# Reading a nanobody interface with a MarR family protein

The target is a MarR family protein from Actinomycetota: MNDTKRRRSDRYDRSTMSSATETDTDTDAGDGRPSWTFLTNHAHVLVAIGQDPEMRQRDIADAVGITPGAVTRILAELEASGCVTHERVGRRNRYHINPEVHFRHPLESEVTIGQLIELTDGIID

The starting binder is a nanobody, numbered sequentially rather than by an antibody scheme: QLQLVESGGGLVQAGGSMRLSCAASRNIPGDVVGWHRQAPGKQRELVAKIFGTSTHYADSVKGRFTISRDNTKNTVYLQMNSLKVEDTAVYYCAALDVLQLRLYWGQGTQVTVSS

The two are predicted to dock like this:
Amino acid sequence: MNDTKRRRSDRYDRSTMSSATETDTDTDAGDGRPSWTFLTNHAHVLVAIGQDPEMRQRDIADAVGITPGAVTRILAELEASGCVTHERVGRRNRYHINPEVHFRHPLESEVTIGQLIELTDGIID
Amino acid sequence: QLQLVESGGGLVQAGGSMRLSCAASRNIPGDVVGWHRQAPGKQRELVAKIFGTSTHYADSVKGRFTISRDNTKNTVYLQMNSLKVEDTAVYYCAALDVLQLRLYWGQGTQVTVSS
Repeated sequence: MNDTKRRRSDRYDRSTMSSATETDTDTDAGDGRPSWTFLTNHAHVLVAIGQDPEMRQRDIADAVGITPGAVTRILAELEASGCVTHERVGRRNRYHINPEVHFRHPLESEVTIGQLIELTDGIID
Repeated sequence: QLQLVESGGGLVQAGGSMRLSCAASRNIPGDVVGWHRQAPGKQRELVAKIFGTSTHYADSVKGRFTISRDNTKNTVYLQMNSLKVEDTAVYYCAALDVLQLRLYWGQGTQVTVSS
């Protein structure tokens, strides 16, 4: 059963918090992170570079909560699929998102990655 | 789930400086953090925001205000220089968790600039 977050948190894992009262109890997990998220890590990386196109990969890793190696692989996959390109600017990459690329799952195929970025960009304004 | 506590407000003379702090209850590397302000009778407006190395400022404060963060303290700062009477407002810290699309607000801190 993989969809539990038995991802080992750095603290020990209690199989349930029992928390009846915790909500989405999962709250879950006791460390404050949800047990699952609606978006994949590919989408999380897209959102991060949409907010900061010159973000360093290690900082993307911290923001998304994954390893730097995973960020590198995700960026390579996003570039190979035409979602992202980059150019070197000084000591950093600057990423460019192609907003016209559609989501890949058939249930989501009418949505573009530009729409995802627009949704996240205006919330705090 | 995320608590934000502002501090540092108070009374200051026009032309003076003041630094606001927003302490978060967890590490916030994946959050866009912003400062908003609301003057009496006016709508709340974004003053500045920061994510990663990217910052944005309202035109009315560019060159006078600087947003920064200290990740070792889970704190975001707003340094306000060359203050004007028009900067008088309640200042609120906000954080958007970009992974969950959840927006959290602090309680606000009053800044009063006297002439």

All structures and outcomes here are computed rather than measured, with each effect drawn from a comparison of predicted interfaces.

## CDR2 beside the target's D52 loop

The first mutant carries T53Q in CDR2, and the predicted result is an improvement over the starting design. The threonine makes two hydrogen bonds to target D52, one through its backbone and one through its side chain. Glutamine keeps only the backbone bond.

Farther away, binder L99 gains a backbone hydrogen bond to target H44, while binder A94 and L103 lose contact with target I124. The local change does not explain the gain, which may come from a small shift in how the nanobody sits. T53Q is carried forward, and this mutant becomes the reference, the best design so far, on which the next edit is made.

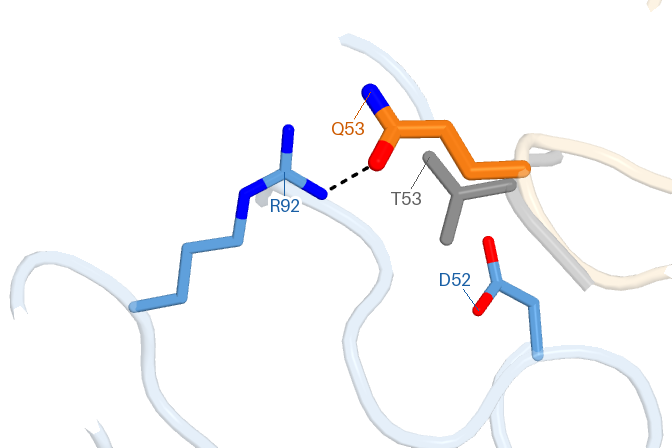
T53Q with target D52 and R92, showing the old side chain in gray, the new one in orange and the target's residues in blue. Throughout, dashed lines are the polar contacts of just the one model drawn; the text goes by what most predictions agree on, which may be fewer bonds.

## Along CDR3 and CDR1

In terms of predicted binding, Q100V in CDR3 makes the nanobody far inferior to the reference. The glutamine rests against P34 in a target loop, and with valine there is no reliable placement of the binder. A hydrophobic residue might seem a good partner for proline, but valine is shorter and branches close to the backbone, so it may lack the reach or alter the shape of CDR3. Q100 stays.

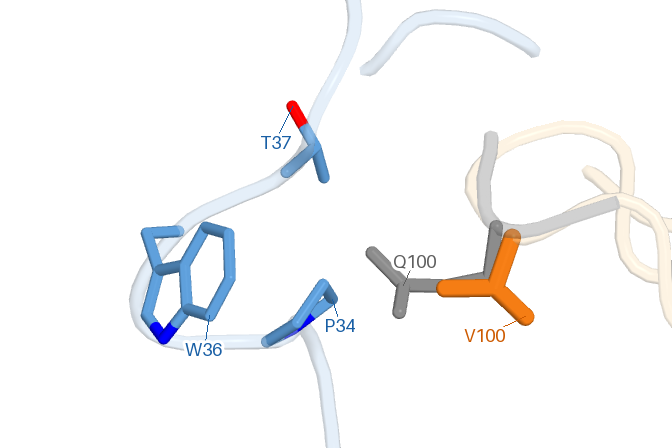
Q100V with target residues P34, W36 and T37.

Following L96Y, also in CDR3, modelled binding is sharply reduced. In the reference, the leucine lies against T120, I123 and I124, a largely hydrophobic patch on a target helix. The tyrosine mutant has no dependable pose from which to read contacts. A plausible reason is that its long, rigid ring and polar hydroxyl cannot settle where the smaller leucine fits.

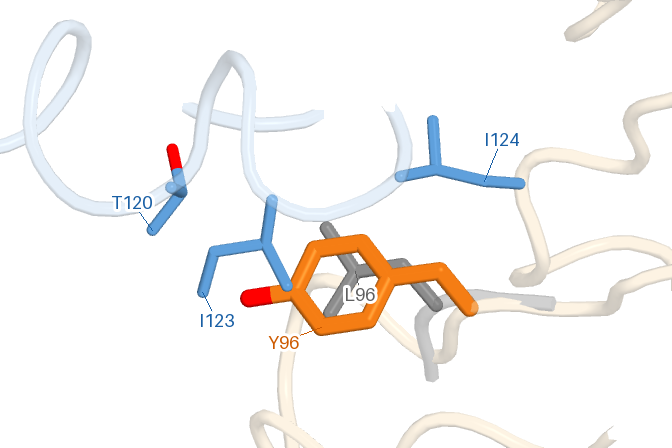
L96Y with target residues T120, I123 and I124.

Set against the reference, R26H in CDR1 is predicted to underperform by a wide margin. The arginine only grazes target D31, yet with histidine the arrangement of the whole complex becomes uncertain. So slight a contact does not account for so large an effect. Arginine could offer a longer-range attraction to the aspartate, or help shape CDR1, in ways that a shorter, mostly neutral histidine cannot.

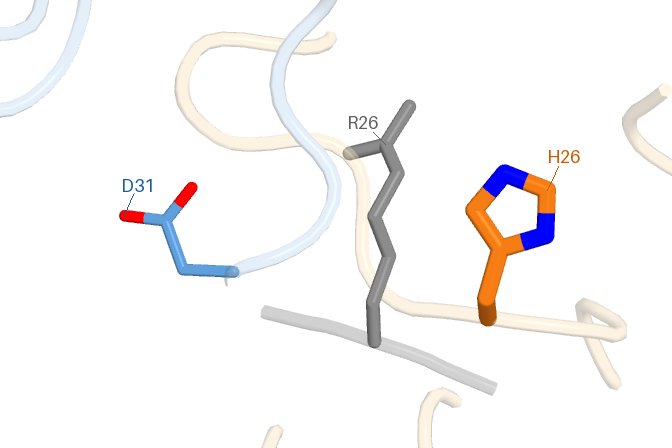
R26H with target residue D31.

Next comes V98Y in CDR3, which greatly diminishes expected binding. The valine makes a simple hydrophobic contact with V47 on a target helix, whereas the tyrosine mutant cannot be placed with confidence. The space beside that helix may be unable to take a broad aromatic ring or to satisfy its hydroxyl. The reference is unchanged.

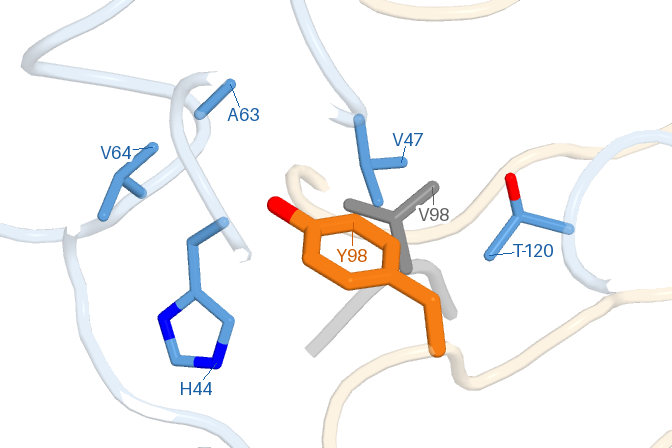
V98Y with target residues H44, V47, A63, V64 and T120.

For V32N in CDR1, the prediction is a major setback. The valine touches both Q51 and I124 of the target, bridging two helical segments that are far apart in sequence. With asparagine, no convincing complex emerges. The two side chains are similar in size, so polarity is a likely cause: an amide pressed against isoleucine gives up water without getting a hydrogen bond from that side chain in return.

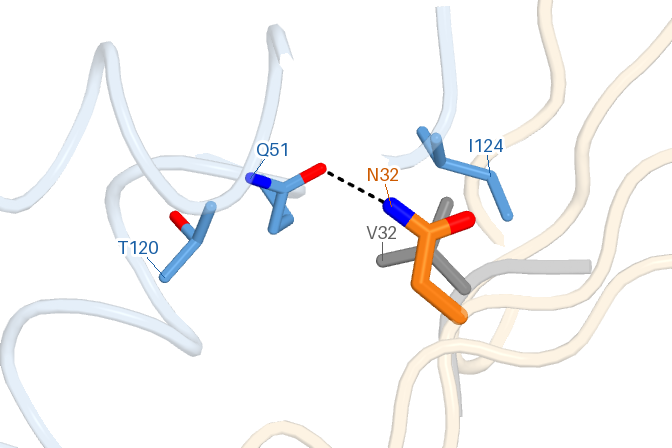
V32N with target residues Q51, T120 and I124.

As a binder, the CDR3 mutant L101I is expected to be inferior to the reference. Leucine sits against target T120 and I123, while isoleucine only brushes them. The backbone hydrogen bond from binder L99 to target H44 also disappears.

Because these side chains are isomers, the comparison points to shape. Moving the branch closer to the backbone seems to draw bulk away from the target helix and may disturb the neighbouring stretch of CDR3. L101 is retained.

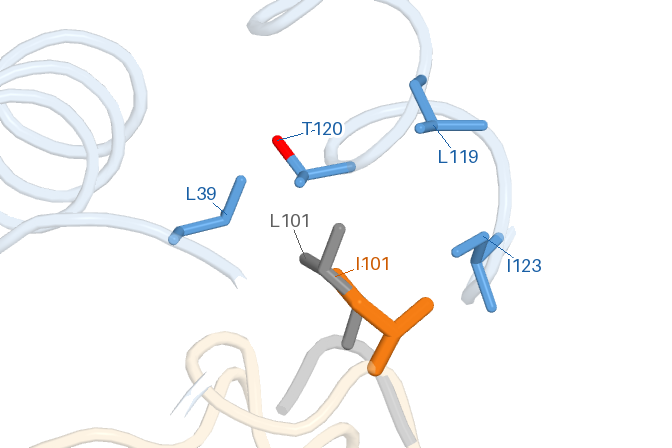
L101I with target residues L39, L119, T120 and I123.

## Where CDR2 and CDR1 meet the target

After F51R in CDR2, predicted binding falls steeply. Binder F51 has broad contact with the target, nestling among A48, Q51, D52 and M55, where a helix gives way to a loop. The arginine mutant yields no trustworthy pose. Although a positive charge near target D52 looks attractive, it apparently cannot replace the flat, nonpolar surface of the phenyl ring.

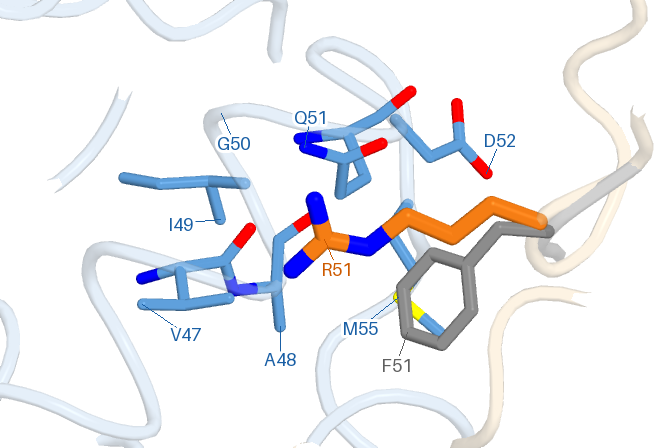
F51R laid onto the earlier design's pose, with target residues V47, A48, I49, G50, Q51, D52 and M55.

Compared with the reference, the CDR2 edit K49N performs far worse in the predictions. The lysine forms salt bridges with D121 and D125 at the end of the target chain. With asparagine, the binder's position is left unresolved. Asparagine is neutral and much shorter, so the loss probably reflects a need for a positive charge that can reach this acidic pair.

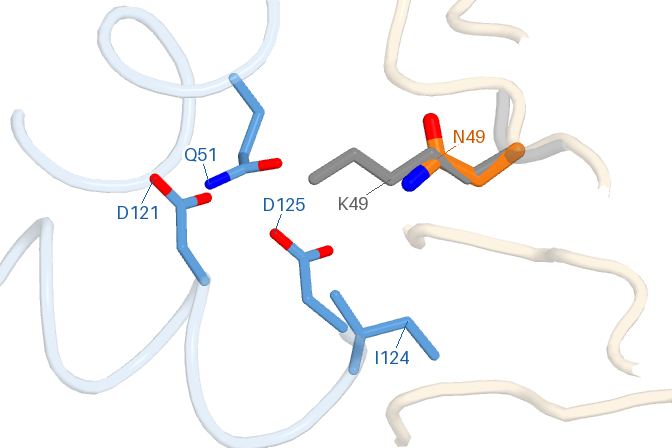
K49N laid onto the earlier design's pose, with target residues Q51, D121, I124 and D125.

Back in CDR1, the edit is V32L, and computed binding is much diminished by it. Leucine keeps valine's contact with target I124 but loses the one with target Q51. Elsewhere, binder framework residue L46 comes away from target D125, and binder L99 loses its backbone hydrogen bond to target H44.

Hydrophobic character alone therefore seems insufficient here, as the larger side chain may nudge the binder out of register. Together with V32N, this suggests a site that suits something both small and nonpolar. The reference still carries only T53Q.

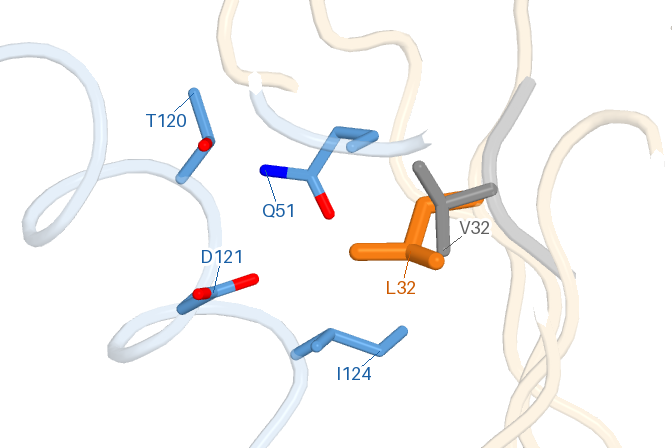
V32L with target residues Q51, T120, D121 and I124.

The computed verdict on G52N in CDR2 is an improvement. Glycine, with no side chain, makes only glancing contact with target D52 and M55. Asparagine rests against both and adds a hydrogen bond to the aspartate. It appears to fill unused space with a small polar group suited to this loop. G52N joins T53Q in the new reference.

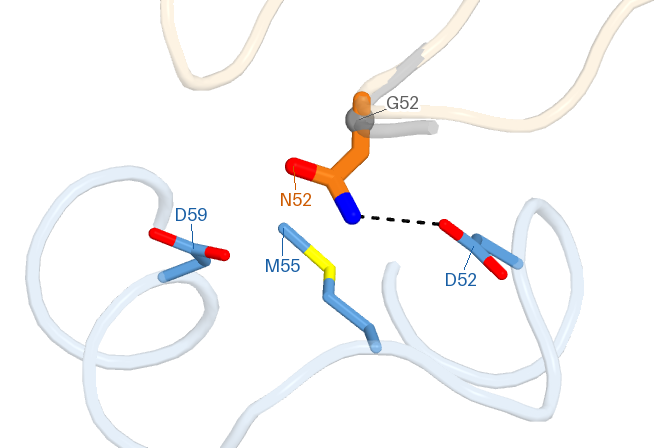
G52N with target residues D52, M55 and D59.

For binding the target, F51L is predicted to leave the nanobody far behind this reference. The phenylalanine still contacts target A48, Q51, D52 and M55, but its replacement gives no well-defined complex. Unlike arginine, leucine keeps the position hydrophobic, so an added charge cannot explain both results. The size and flatness of the ring are the more likely requirements.

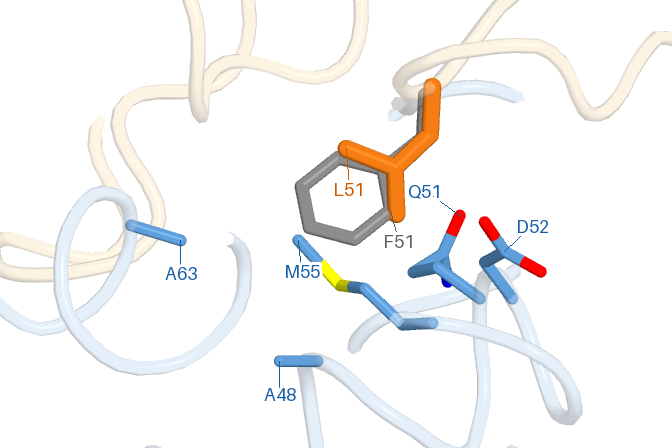
F51L with target residues A48, Q51, D52, M55 and A63.

## The CDR3 and CDR2 contact patches

With V98L in CDR3, modelled binding is enhanced. Valine reaches only target V47. Leucine keeps that contact and extends to target Q51 and T120, linking two helical segments.

Since tyrosine fares so poorly at the same position, extra bulk alone is unlikely to be the explanation. The site seems to reward a modest, flexible, aliphatic extension. V98L is carried forward alongside T53Q and G52N.

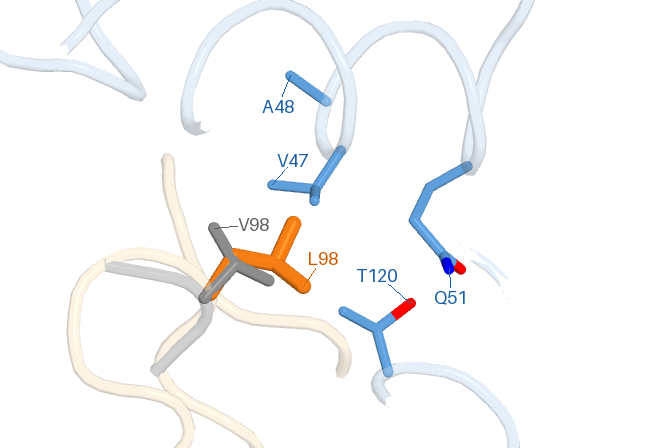
V98L with target residues V47, A48, Q51 and T120.

Ranked against the updated reference, N52L in CDR2 falls far short in predicted binding. The asparagine hydrogen bonds to target D52 and lies against both it and M55, while the leucine mutant finds no credible pose. Leucine is roughly as large but would put a nonpolar group beside a carboxylate. Glycine also lacks the hydrogen bond and still supports a complex, so the harm probably comes from unsuitable bulk as well as the missing bond. N52 stays.

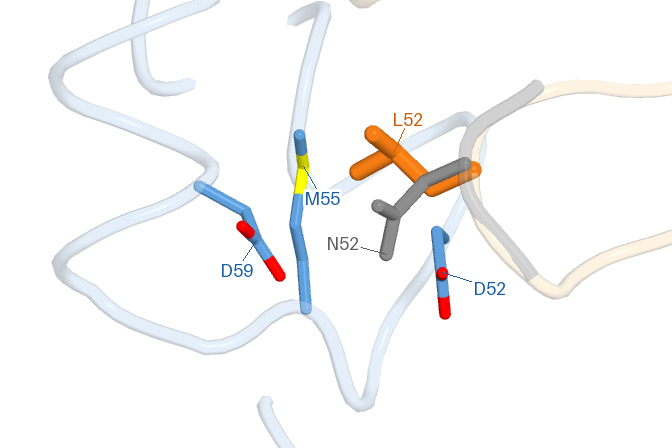
N52L laid onto the earlier design's pose, with target residues D52, M55 and D59.

One residue earlier, F51T amounts to a large predicted setback. The ring that spans target A48, Q51, D52 and M55 gives way to a small, polar side chain, and the binder can no longer be positioned reliably. Threonine probably covers too little of this surface. Charged, aliphatic and polar replacements all do much worse, which supports the inference that the aromatic ring itself matters.

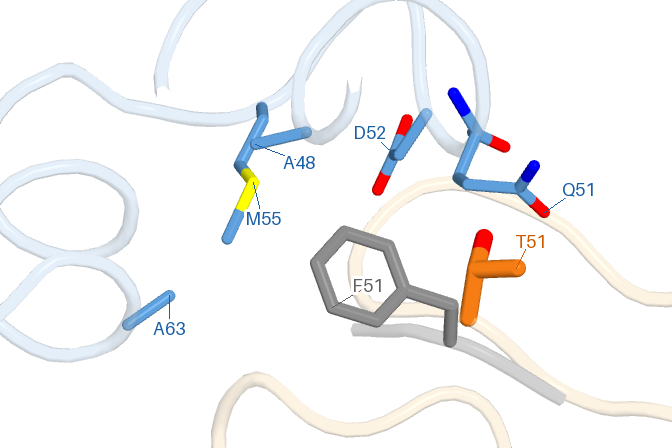
F51T laid onto the earlier design's pose, with target residues A48, Q51, D52, M55 and A63.

Here the edit is L103I in CDR3, and expected binding is essentially unaffected. In the current reference, the leucine contacts target I123 and I124, and isoleucine does the same. The swap that costs contact at binder position 101 is tolerated here, perhaps because either shape can reach the helix. With no clear gain, the reference keeps L103.

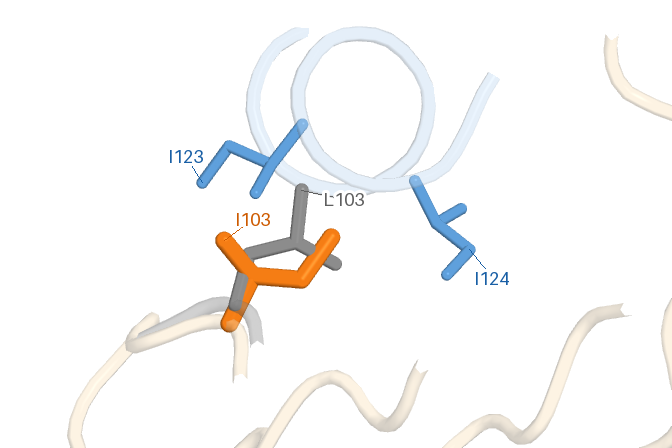
L103I with target residues I123 and I124.

## The interface as a whole

The best design in the series combines G52N, T53Q and V98L. It ranks far above the starting design in predicted binding, and its interface is modelled with confidence.

Its sequence is: QLQLVESGGGLVQAGGSMRLSCAASRNIPGDVVGWHRQAPGKQRELVAKIFNQSTHYADSVKGRFTISRDNTKNTVYLQMNSLKVEDTAVYYCAALDLLQLRLYWGQGTQVTVSS

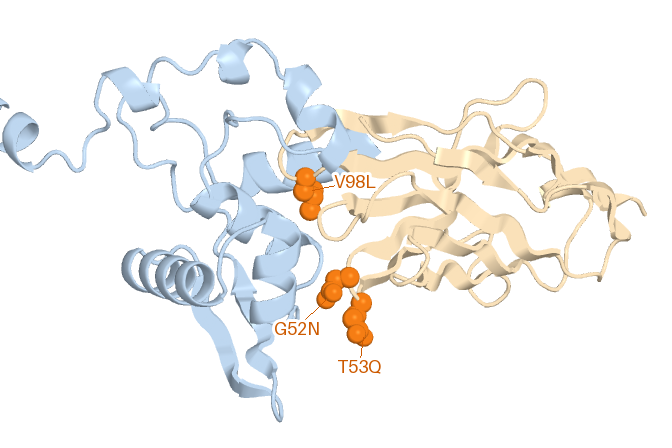
The whole final complex, with the target in pale blue, the binder in pale orange and the side chains that differ from the start as orange spheres.

The predictions favor a binder that covers the target's helical patch at T120, I123 and I124 with well-fitted aliphatic side chains. That means leucine at binder positions 96 and 101, leucine or isoleucine at 103, and leucine at 98, where it bridges to target V47 and Q51. At binder position 32, compact valine is preferred.

In CDR2, they favor lysine at 49 for target D121 and D125, and phenylalanine at 51 for the surface between target A48 and M55. Asparagine at binder position 52 supplies a hydrogen bond to target D52. Glutamine at 53 and 100 and arginine at 26 are also preferred on the binder, though their contacts say less about why.

The changes to avoid on the binder, by these predictions, are tyrosine at 96 or 98, a larger or polar residue at 32, leucine at 52, branching next to the backbone at 100 or 101, and loss of the ring at 51 or the positive charge at 49.